Student: The target is a Burkholderia lipoprotein: MRNLPVRLLGILLALHLSVGHAQPAGAPDDAIGAWHFDDPLLYYGDMDTDGNVLYVICEAGRLRASVLVNGADRHDGQRVRVTFASNSARVSSRGALAPSDLDMYAVAEITDRARFYRLFDDDRELRIDVEGERDPLRLPLLGARDQAARLKAACPVRRGR

The starting design is a 77-residue minibinder: PNVPQIVEKYERRVENILSFLDKAIAKTRADKSLGGQQAQDKIDDLNALAESKIAGAEKYLQKLLARYFDWARQQAQ

Folding the sequences together gives this model.
């Protein structure tokens, strides 16, 4: 068993001892981060922490999503379904688990682009369900529309003449 | 979410990082194409990466708690 840093253990103990606080109604969202576009990459996260949980990249005109998996240990290459939903749209894609930098991601190509971009017509919440995960990821959509529009502009569908 | 849920999310994150670290170290030690020093250098890099990711997870936890307690203070006014 690897030892946790001493400061980390102290924080965990202090937090468990504080559990008796009164529970205010309407507690804030538990997502830390923001939407960013760094051409050709759209992502949600916080570069100051270990908080980047969604990447969507345009490569050769194709959209590929990578979603952080937090659940039980799984094998590289396991097939999974990834479902994105907002109040405005719902998109499912087939994908596979792939490790990267001591993490596991569900990686899927987004083929229904029009429906994918409609997810961002809502400003409430993006829910991401990965097959086999206990809980969906829930990302606030505040600020997402403008960044998704930038991805759309950077990833046009090529048309023949 | 509440404080126990925020702490549980953090604890699960750290457990996952450490689980992946153990597997990556085992894979590195089993890699016959690596010399002893090459394998040790990779293991040192993996440990450093895990420490960096755990420190990042701690910062994430601290940000969540600060947001929650700032909100709680405003409700008490």
């Amino acid at each position: 068993m690897r030892n946790l840093p001493v400061r980390l253990l102290g924080i965990l103990l202090a937090l468990h001892l504080s559990v008796g606080h009164a529970q205010p109604a309407g507690a804030p969202d538990d997502a830390i981060g923001a939407w960013h576009f760094d051409d050709p990459l759209l992502y949600y996260g916080d570069m100051d922490t270990d908080g980047n949980v969604l990447y969507v990249i345009c490569e050769a005109g194709r959209l590929r999503a990578s979603v952080l998996v937090n659940g039980a240990d799984r094998h590289d290459g396991q097939r999974v379904r990834v479902t994105f939903a907002s109040n405005s749209a719902r998109v499912s894609s087939r994908g596979a688990l792939a490790p990267s930098d001591l993490d596991m991601y569900a990686v899927a190509e987004i083929t229904d682009r029009a429906r994918f971009y409609r997810l961002f017509d809502d400003d409430r919440e993006l829910r991401i369900d990965v097959e086999g995960e206990r809980d969906p990821l829930r990302l606030p959509l505040l600020g997402a529309r403008d960044q998704a529009a930038r991805l759309k502009a950077a990833c046009p569908v090529r048309r023949g003449r | 979410p509440n404080v126990p849920q925020i702490v549980e999310k953090y604890e699960r994150r750290v457990e996952n990082i450490l689980s992946f670290l153990d597997k990556a170290i085992a894979k590195t030690r089993a890699d016959k194409s690596l010399g002893g020093q090459q394998a040790q250098d990779k293991i040192d890099d993996l440990n450093a990466l895990a420490e960096s990711k755990i420190a990042g997870a701690e910062k994430y936890l601290q940000k969540l708690l600060a947001r929650y307690f700032d909100w709680a203070r405003q409700q008490a006014q």

Where do they meet?

Tutor: The binder's two helices lie mainly against target loops rich in aspartate. Every structure and binding change here is computed rather than measured. I mark target residues as such; the rest are the binder's. The template is the best design so far.

Student: Would a variant with tryptophan in place of Ile25 and tyrosine in place of Trp71 be preferred over the start?

Tutor: No, neither is predicted to bind better. The pose shifts, but Tyr71 covers the same target stretch, Pro24 to Pro28, suggesting a smaller ring suffices. Trp25 makes no lasting contact.

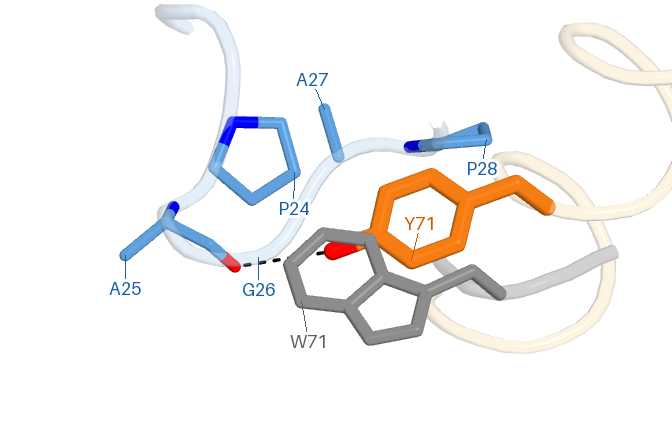
Tyrosine in place of Trp71 near target Pro24 to Pro28, with the old side chain gray, the new orange and the target blue. These views use one predicted model apiece and draw its polar contacts as dashes; the description keeps to bonds found in a majority of the models.

Student: With isoleucine in place of Glu8 and glycine in place of Lys63, which way would binding move?

Tutor: Downward, the prediction says. Glu8 loses its salt bridge to target Arg134, and Lys63 those to target Asp46 and Asp48. Glycine may also loosen the second helix.

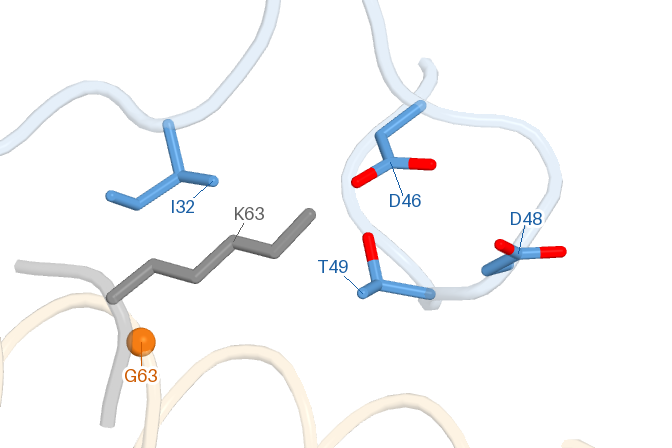
Glycine in place of Lys63, with target Ile32, Asp46, Asp48 and Thr49.

Student: Do alanine in place of Glu11 and valine in place of Arg13 reduce affinity?

Tutor: Yes, predicted affinity falls. Glu11 only grazes the target, so the likelier cause is losing Arg13's salt bridges to target Asp50 and Asp103.

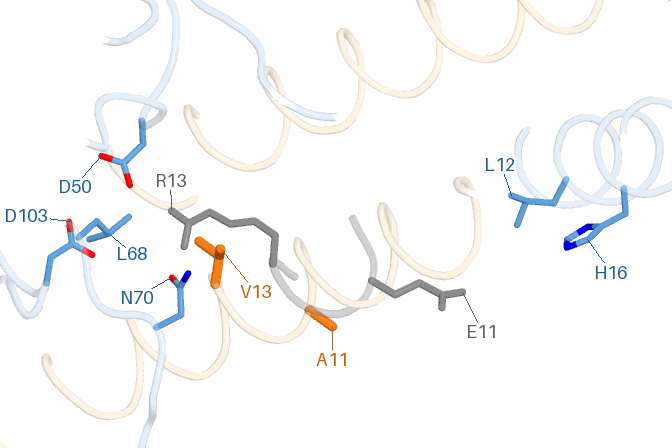
Valine and alanine in place of Arg13 and Glu11, with target His16, Asp50 and Asp103.

Student: Characterise glutamine in place of both Leu21 and Asp22, valine in place of Ile54 and phenylalanine in place of Tyr60.

Tutor: Neutral: modelled binding is unaltered. Phe60 keeps the ring's packing without its hydrogen bonds, and the glutamines let go of target Arg2, so those contacts seem dispensable here.

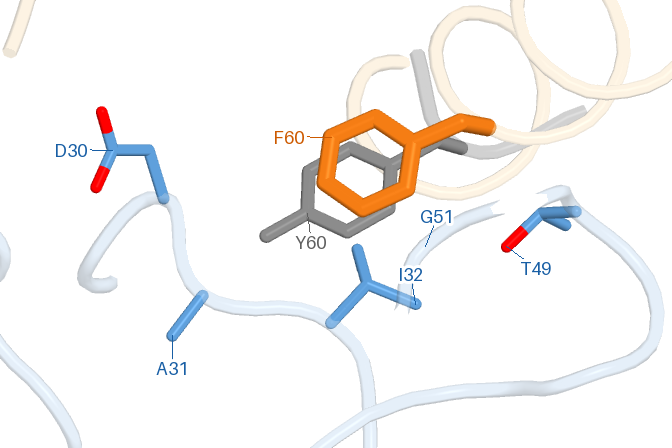
Phenylalanine in place of Tyr60, with target Ile32, Thr49 and Gly51.

Student: Would alanine in place of Pro1 and methionine in place of Tyr60 be preferred?

Tutor: Yes, this variant is predicted to bind better and becomes the template. Ala1 gains a backbone hydrogen bond with target Pro28, while Met60 still rests against target Ile32 and Thr49. Either change could be responsible.

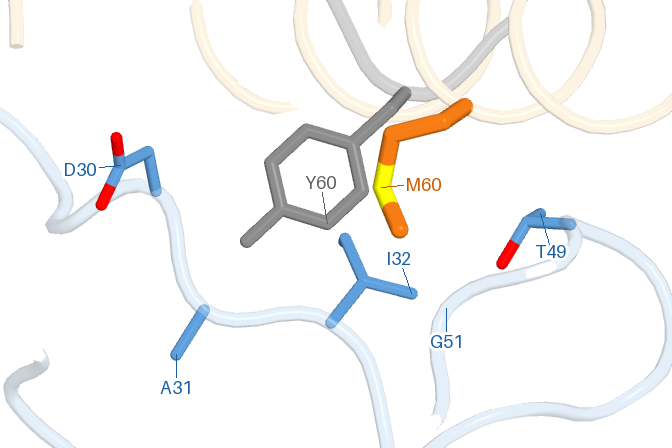
Methionine in place of Tyr60, with target Ile32 and Thr49.

Student: If the template acquires tryptophan in place of Glu15 and leucine in place of Phe20, where does binding go?

Tutor: Upward, by prediction, and both carry forward. Leu20 stays against target Leu102 and trades target Met104 for Ala72, while Asn16 and Leu21 gain packing. Perhaps the first helix seats better, though Trp15 may contribute despite lacking a stable contact.

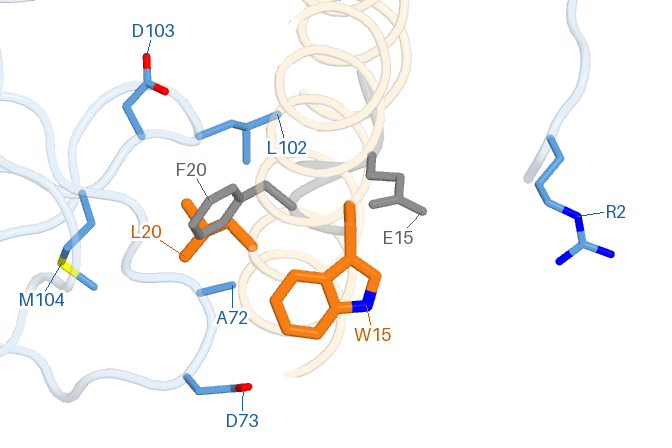
Leucine and tryptophan in place of Phe20 and Glu15, with target Ala72, Leu102 and Met104.

Student: Do proline in place of Val3 and arginine in place of Lys23 weaken binding?

Tutor: No, computed affinity holds steady, so the template stays. Arg23 adds hydrogen bonds to the target backbone at Gly71 and Arg74, without evident benefit.

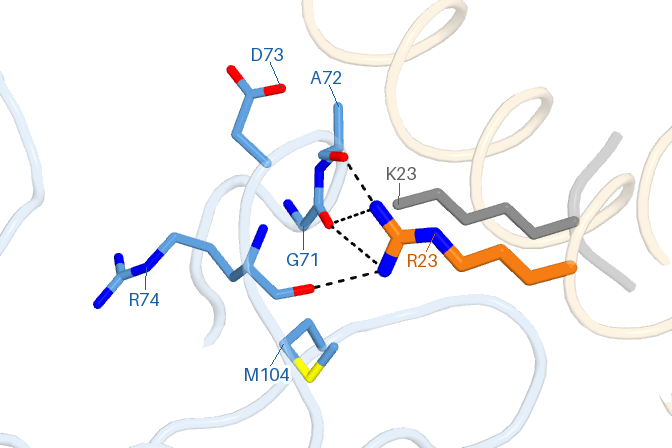
Arginine in place of Lys23, with target Gly71 to Arg74.

Student: What is the effect of tyrosine in place of Val7 and arginine in place of Met60?

Tutor: Neutral, as modelled. Tyr7 finds no steady partner. Arg60 preserves the packing against target Ile32 and Thr49, presumably through its aliphatic stem.

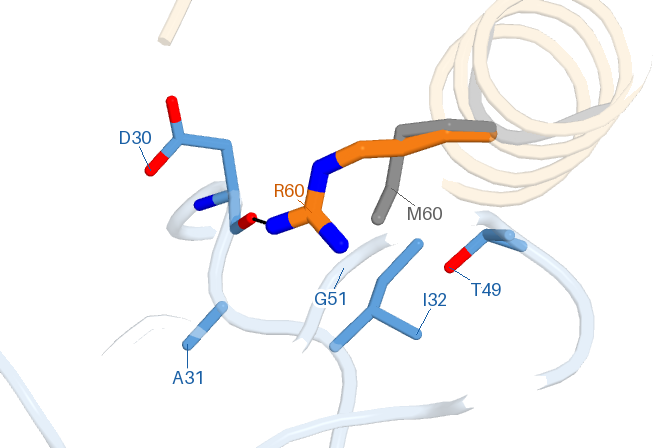
Arginine in place of Met60, with target Ile32 and Thr49, the old binder overlaid on the new pose.

Student: Would isoleucine in place of Ala1, alanine in place of Lys53 and tryptophan in place of both Val3 and Tyr68 beat the template?

Tutor: No, the template is predicted to bind far better. Ala53 gives up salt bridges to target Asp50 and Asp103, and Ile1 loses the hydrogen bond to target Pro28. Those losses plausibly outweigh the tryptophans' added packing.

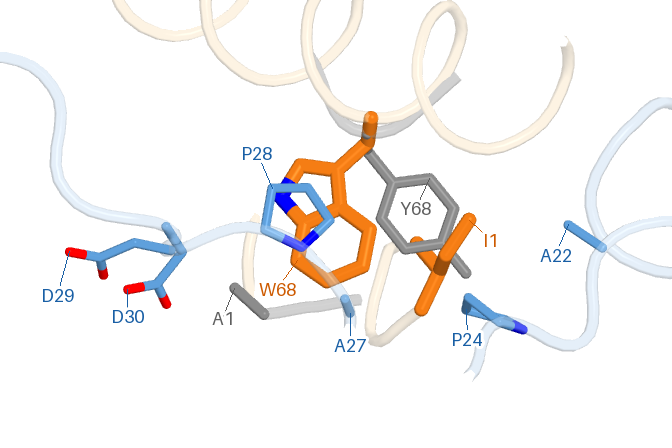
Tryptophan and isoleucine in place of Tyr68 and Ala1, with target Ala27 and Pro28, the old binder overlaid.

Student: Where would aspartate in place of Glu11 and arginine in place of Leu46 move binding?

Tutor: Probably nowhere; the prediction stays flat. Arg46 pairs with target Asp101, but Asn16 and Leu20 lose some packing, possibly cancelling any gain.

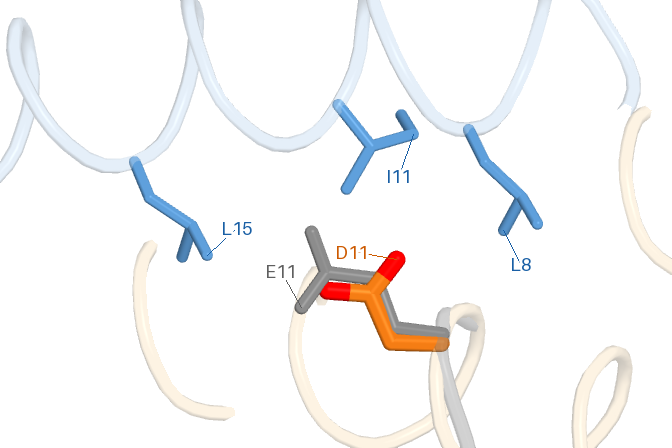
Aspartate in place of Glu11, with target Leu8, Ile11 and Leu15, the old binder overlaid.

Student: Do arginine in place of Lys53 and isoleucine in place of Met60 reduce affinity?

Tutor: Yes, it is expected to drop. Arg53 keeps the salt bridges but no longer lies against target Leu102, and Arg13 loses target Asp50. The broader arginine may fit poorly, although Ile60, with unchanged partners, could share the blame.

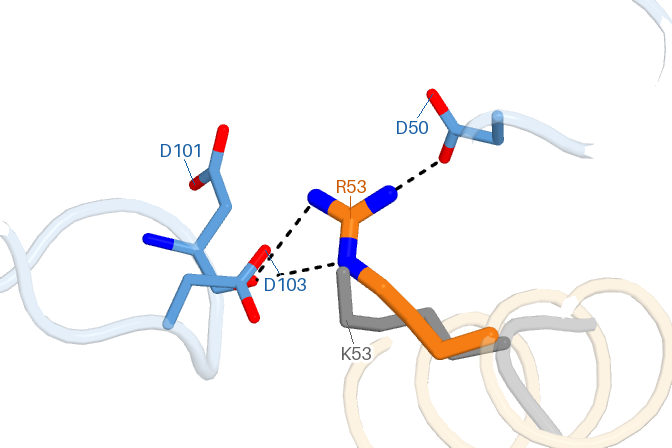
Arginine in place of Lys53, with target Asp50, Asp101 and Asp103, the old binder overlaid.

Student: Characterise asparagine in place of Arg67 and phenylalanine in place of Trp71.

Tutor: Neutral for predicted binding. Phe71 still covers target Gly26 to Pro28. Asn67 sheds arginine's hydrogen bonds and its salt bridge to target Asp29; the contacts don't explain why that is tolerated.

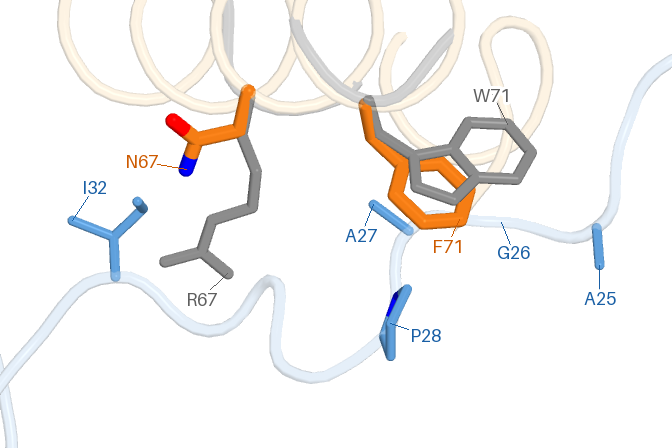
Phenylalanine and asparagine in place of Trp71 and Arg67, with target Pro28 and Ile32, the old binder overlaid.

Student: Would isoleucine in place of Val7 and leucine in place of Tyr68 be preferred?

Tutor: No, modelled binding is about equal. Both positions have little contact with the target before or after.

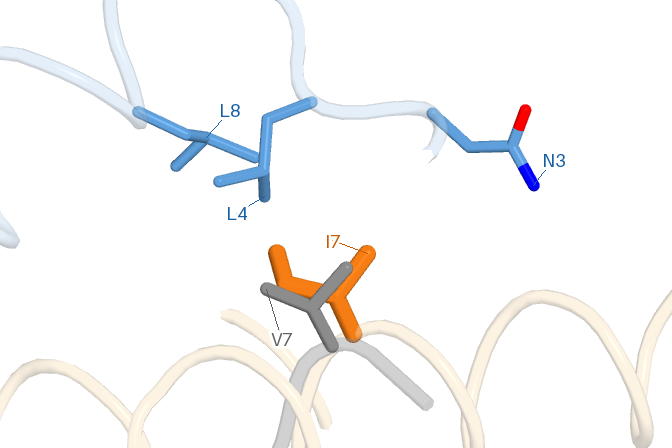
Isoleucine in place of Val7, with target Asn3, Leu4 and Leu8.

Student: With serine in place of Arg13 and arginine in place of Lys53, which way does binding go?

Tutor: Downward, as computed. Ser13 makes no lasting contact, and neither position now pairs with target Asp50, probably leaving that acidic patch poorly compensated.

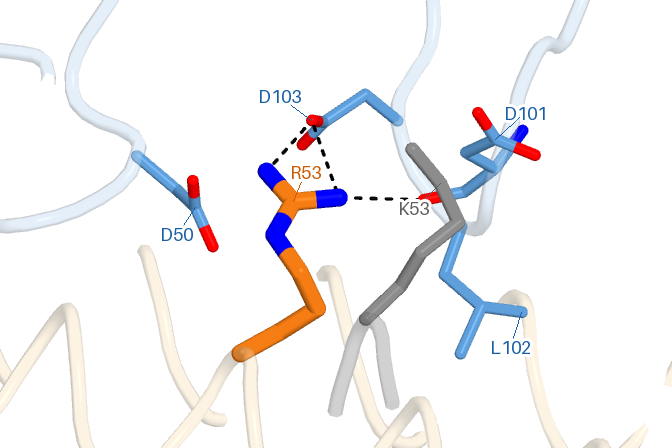
Arginine in place of Lys53, with target Asp50 and Asp101 to Asp103.

Student: Take proline in place of Val3, serine in place of Asn16, arginine in place of Lys23 and tyrosine in place of Met60. Does affinity fall?

Tutor: No, predicted affinity rises, and all four enter the template. Ser16 and Arg23 hydrogen-bond to the backbone of target Gly71. Tyr60 bonds to that of target Ile32 and reaches target Gly51. Pro3 with Arg23 is neutral in the earlier variant, which points to Ser16, Tyr60 or the combination.

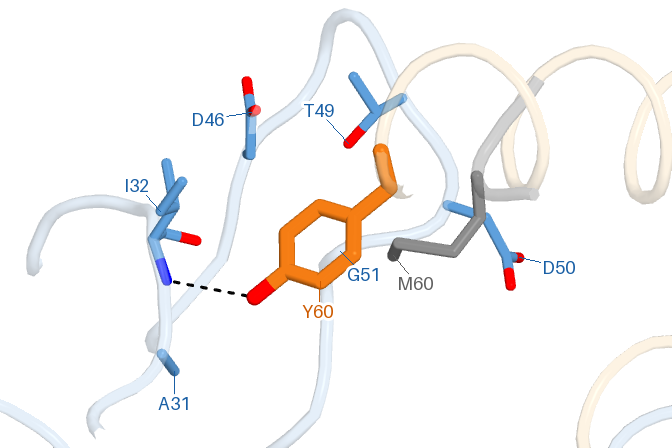
Tyrosine in place of Met60, with target Ile32, Thr49 and Gly51.

Student: What is the effect of glutamate in place of Trp15 and methionine in place of Leu20?

Tutor: Neutral, by prediction. Glu15 touches target Ala72 as Trp15 now does, and Met20 keeps hydrophobic contact with target Leu102 and Met104. Tryptophan thus seems inessential there.

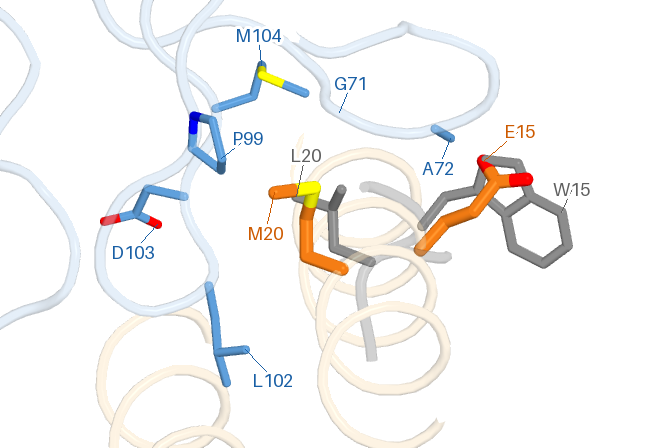
Methionine and glutamate in place of Leu20 and Trp15, with target Ala72, Leu102 and Met104.

Student: Would aspartate in place of Glu11 and alanine in place of Glu51 be preferred?

Tutor: No, neither design is expected to bind better. These positions have no steady hold on the target in either.

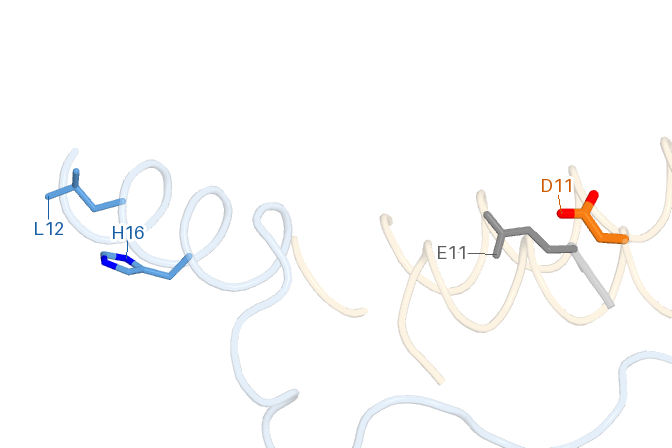
Aspartate in place of Glu11, with target Leu12 and His16.

Student: Where would tyrosine in place of Ser16 and leucine in place of Tyr60 take binding?

Tutor: Sharply downward, in the prediction. Tyr16 touches more of the target, but its neighbours Arg12, Arg13 and Trp15 lose contacts, suggesting the ring displaces the helix. Leu60 also loses target Gly51 and the hydrogen bond to target Ile32, so both may contribute.

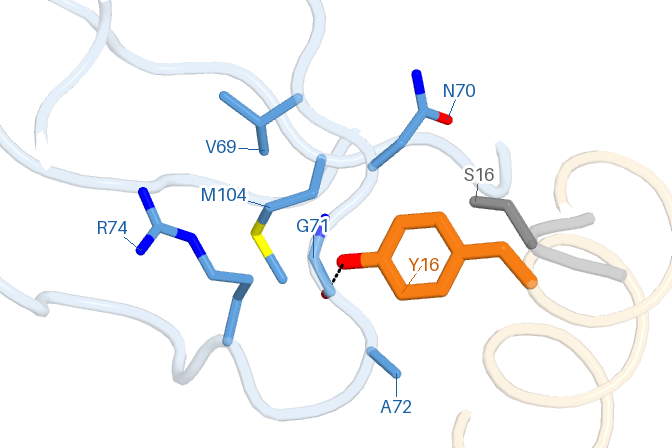
Tyrosine in place of Ser16, with target Asn70, Gly71, Ala72 and Met104.

Student: Which design ranks highest overall?

Tutor: The template carrying Ala1, Pro3, Trp15, Ser16, Leu20 and Arg23, with Tyr60 restored, is predicted to bind far better than the start: ANPPQIVEKYERRVWSILSLLDRAIAKTRADKSLGGQQAQDKIDDLNALAESKIAGAEKYLQKLLARYFDWARQQAQ

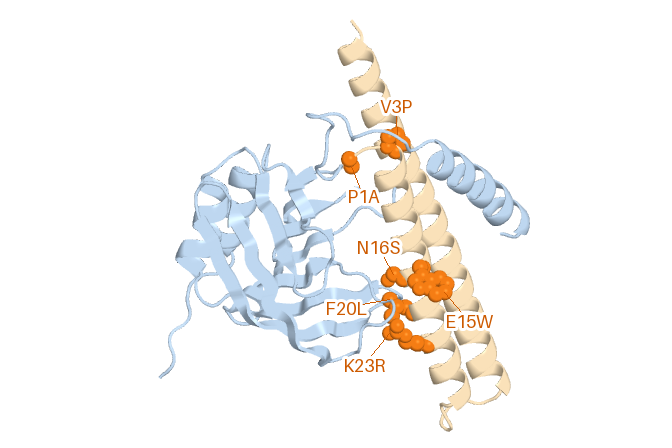
The final complex, target pale blue and binder pale orange, with side chains that differ from the start as orange spheres.

Student: What does this target want from a binder?

Tutor: The changes come in groups, so individual roles are inferred. The predictions favor positive charges facing its aspartates: Arg13 and Lys53 at target Asp50 and Asp103, and Lys63 at target Asp46.

They also favor a small polar residue at 16 beside target Gly71, and leucine or methionine at 20 against target Leu102. Position 60 should pack against target Ile32 and Thr49, as tyrosine does in the best design, though several side chains serve. An aromatic ring at 71 suits the target loop around Pro28.

The variants predicted to bind worse suggest what to avoid: stripping those positive charges, arginine at 53, a bulky ring at 16, and possibly branched aliphatic residues at 60.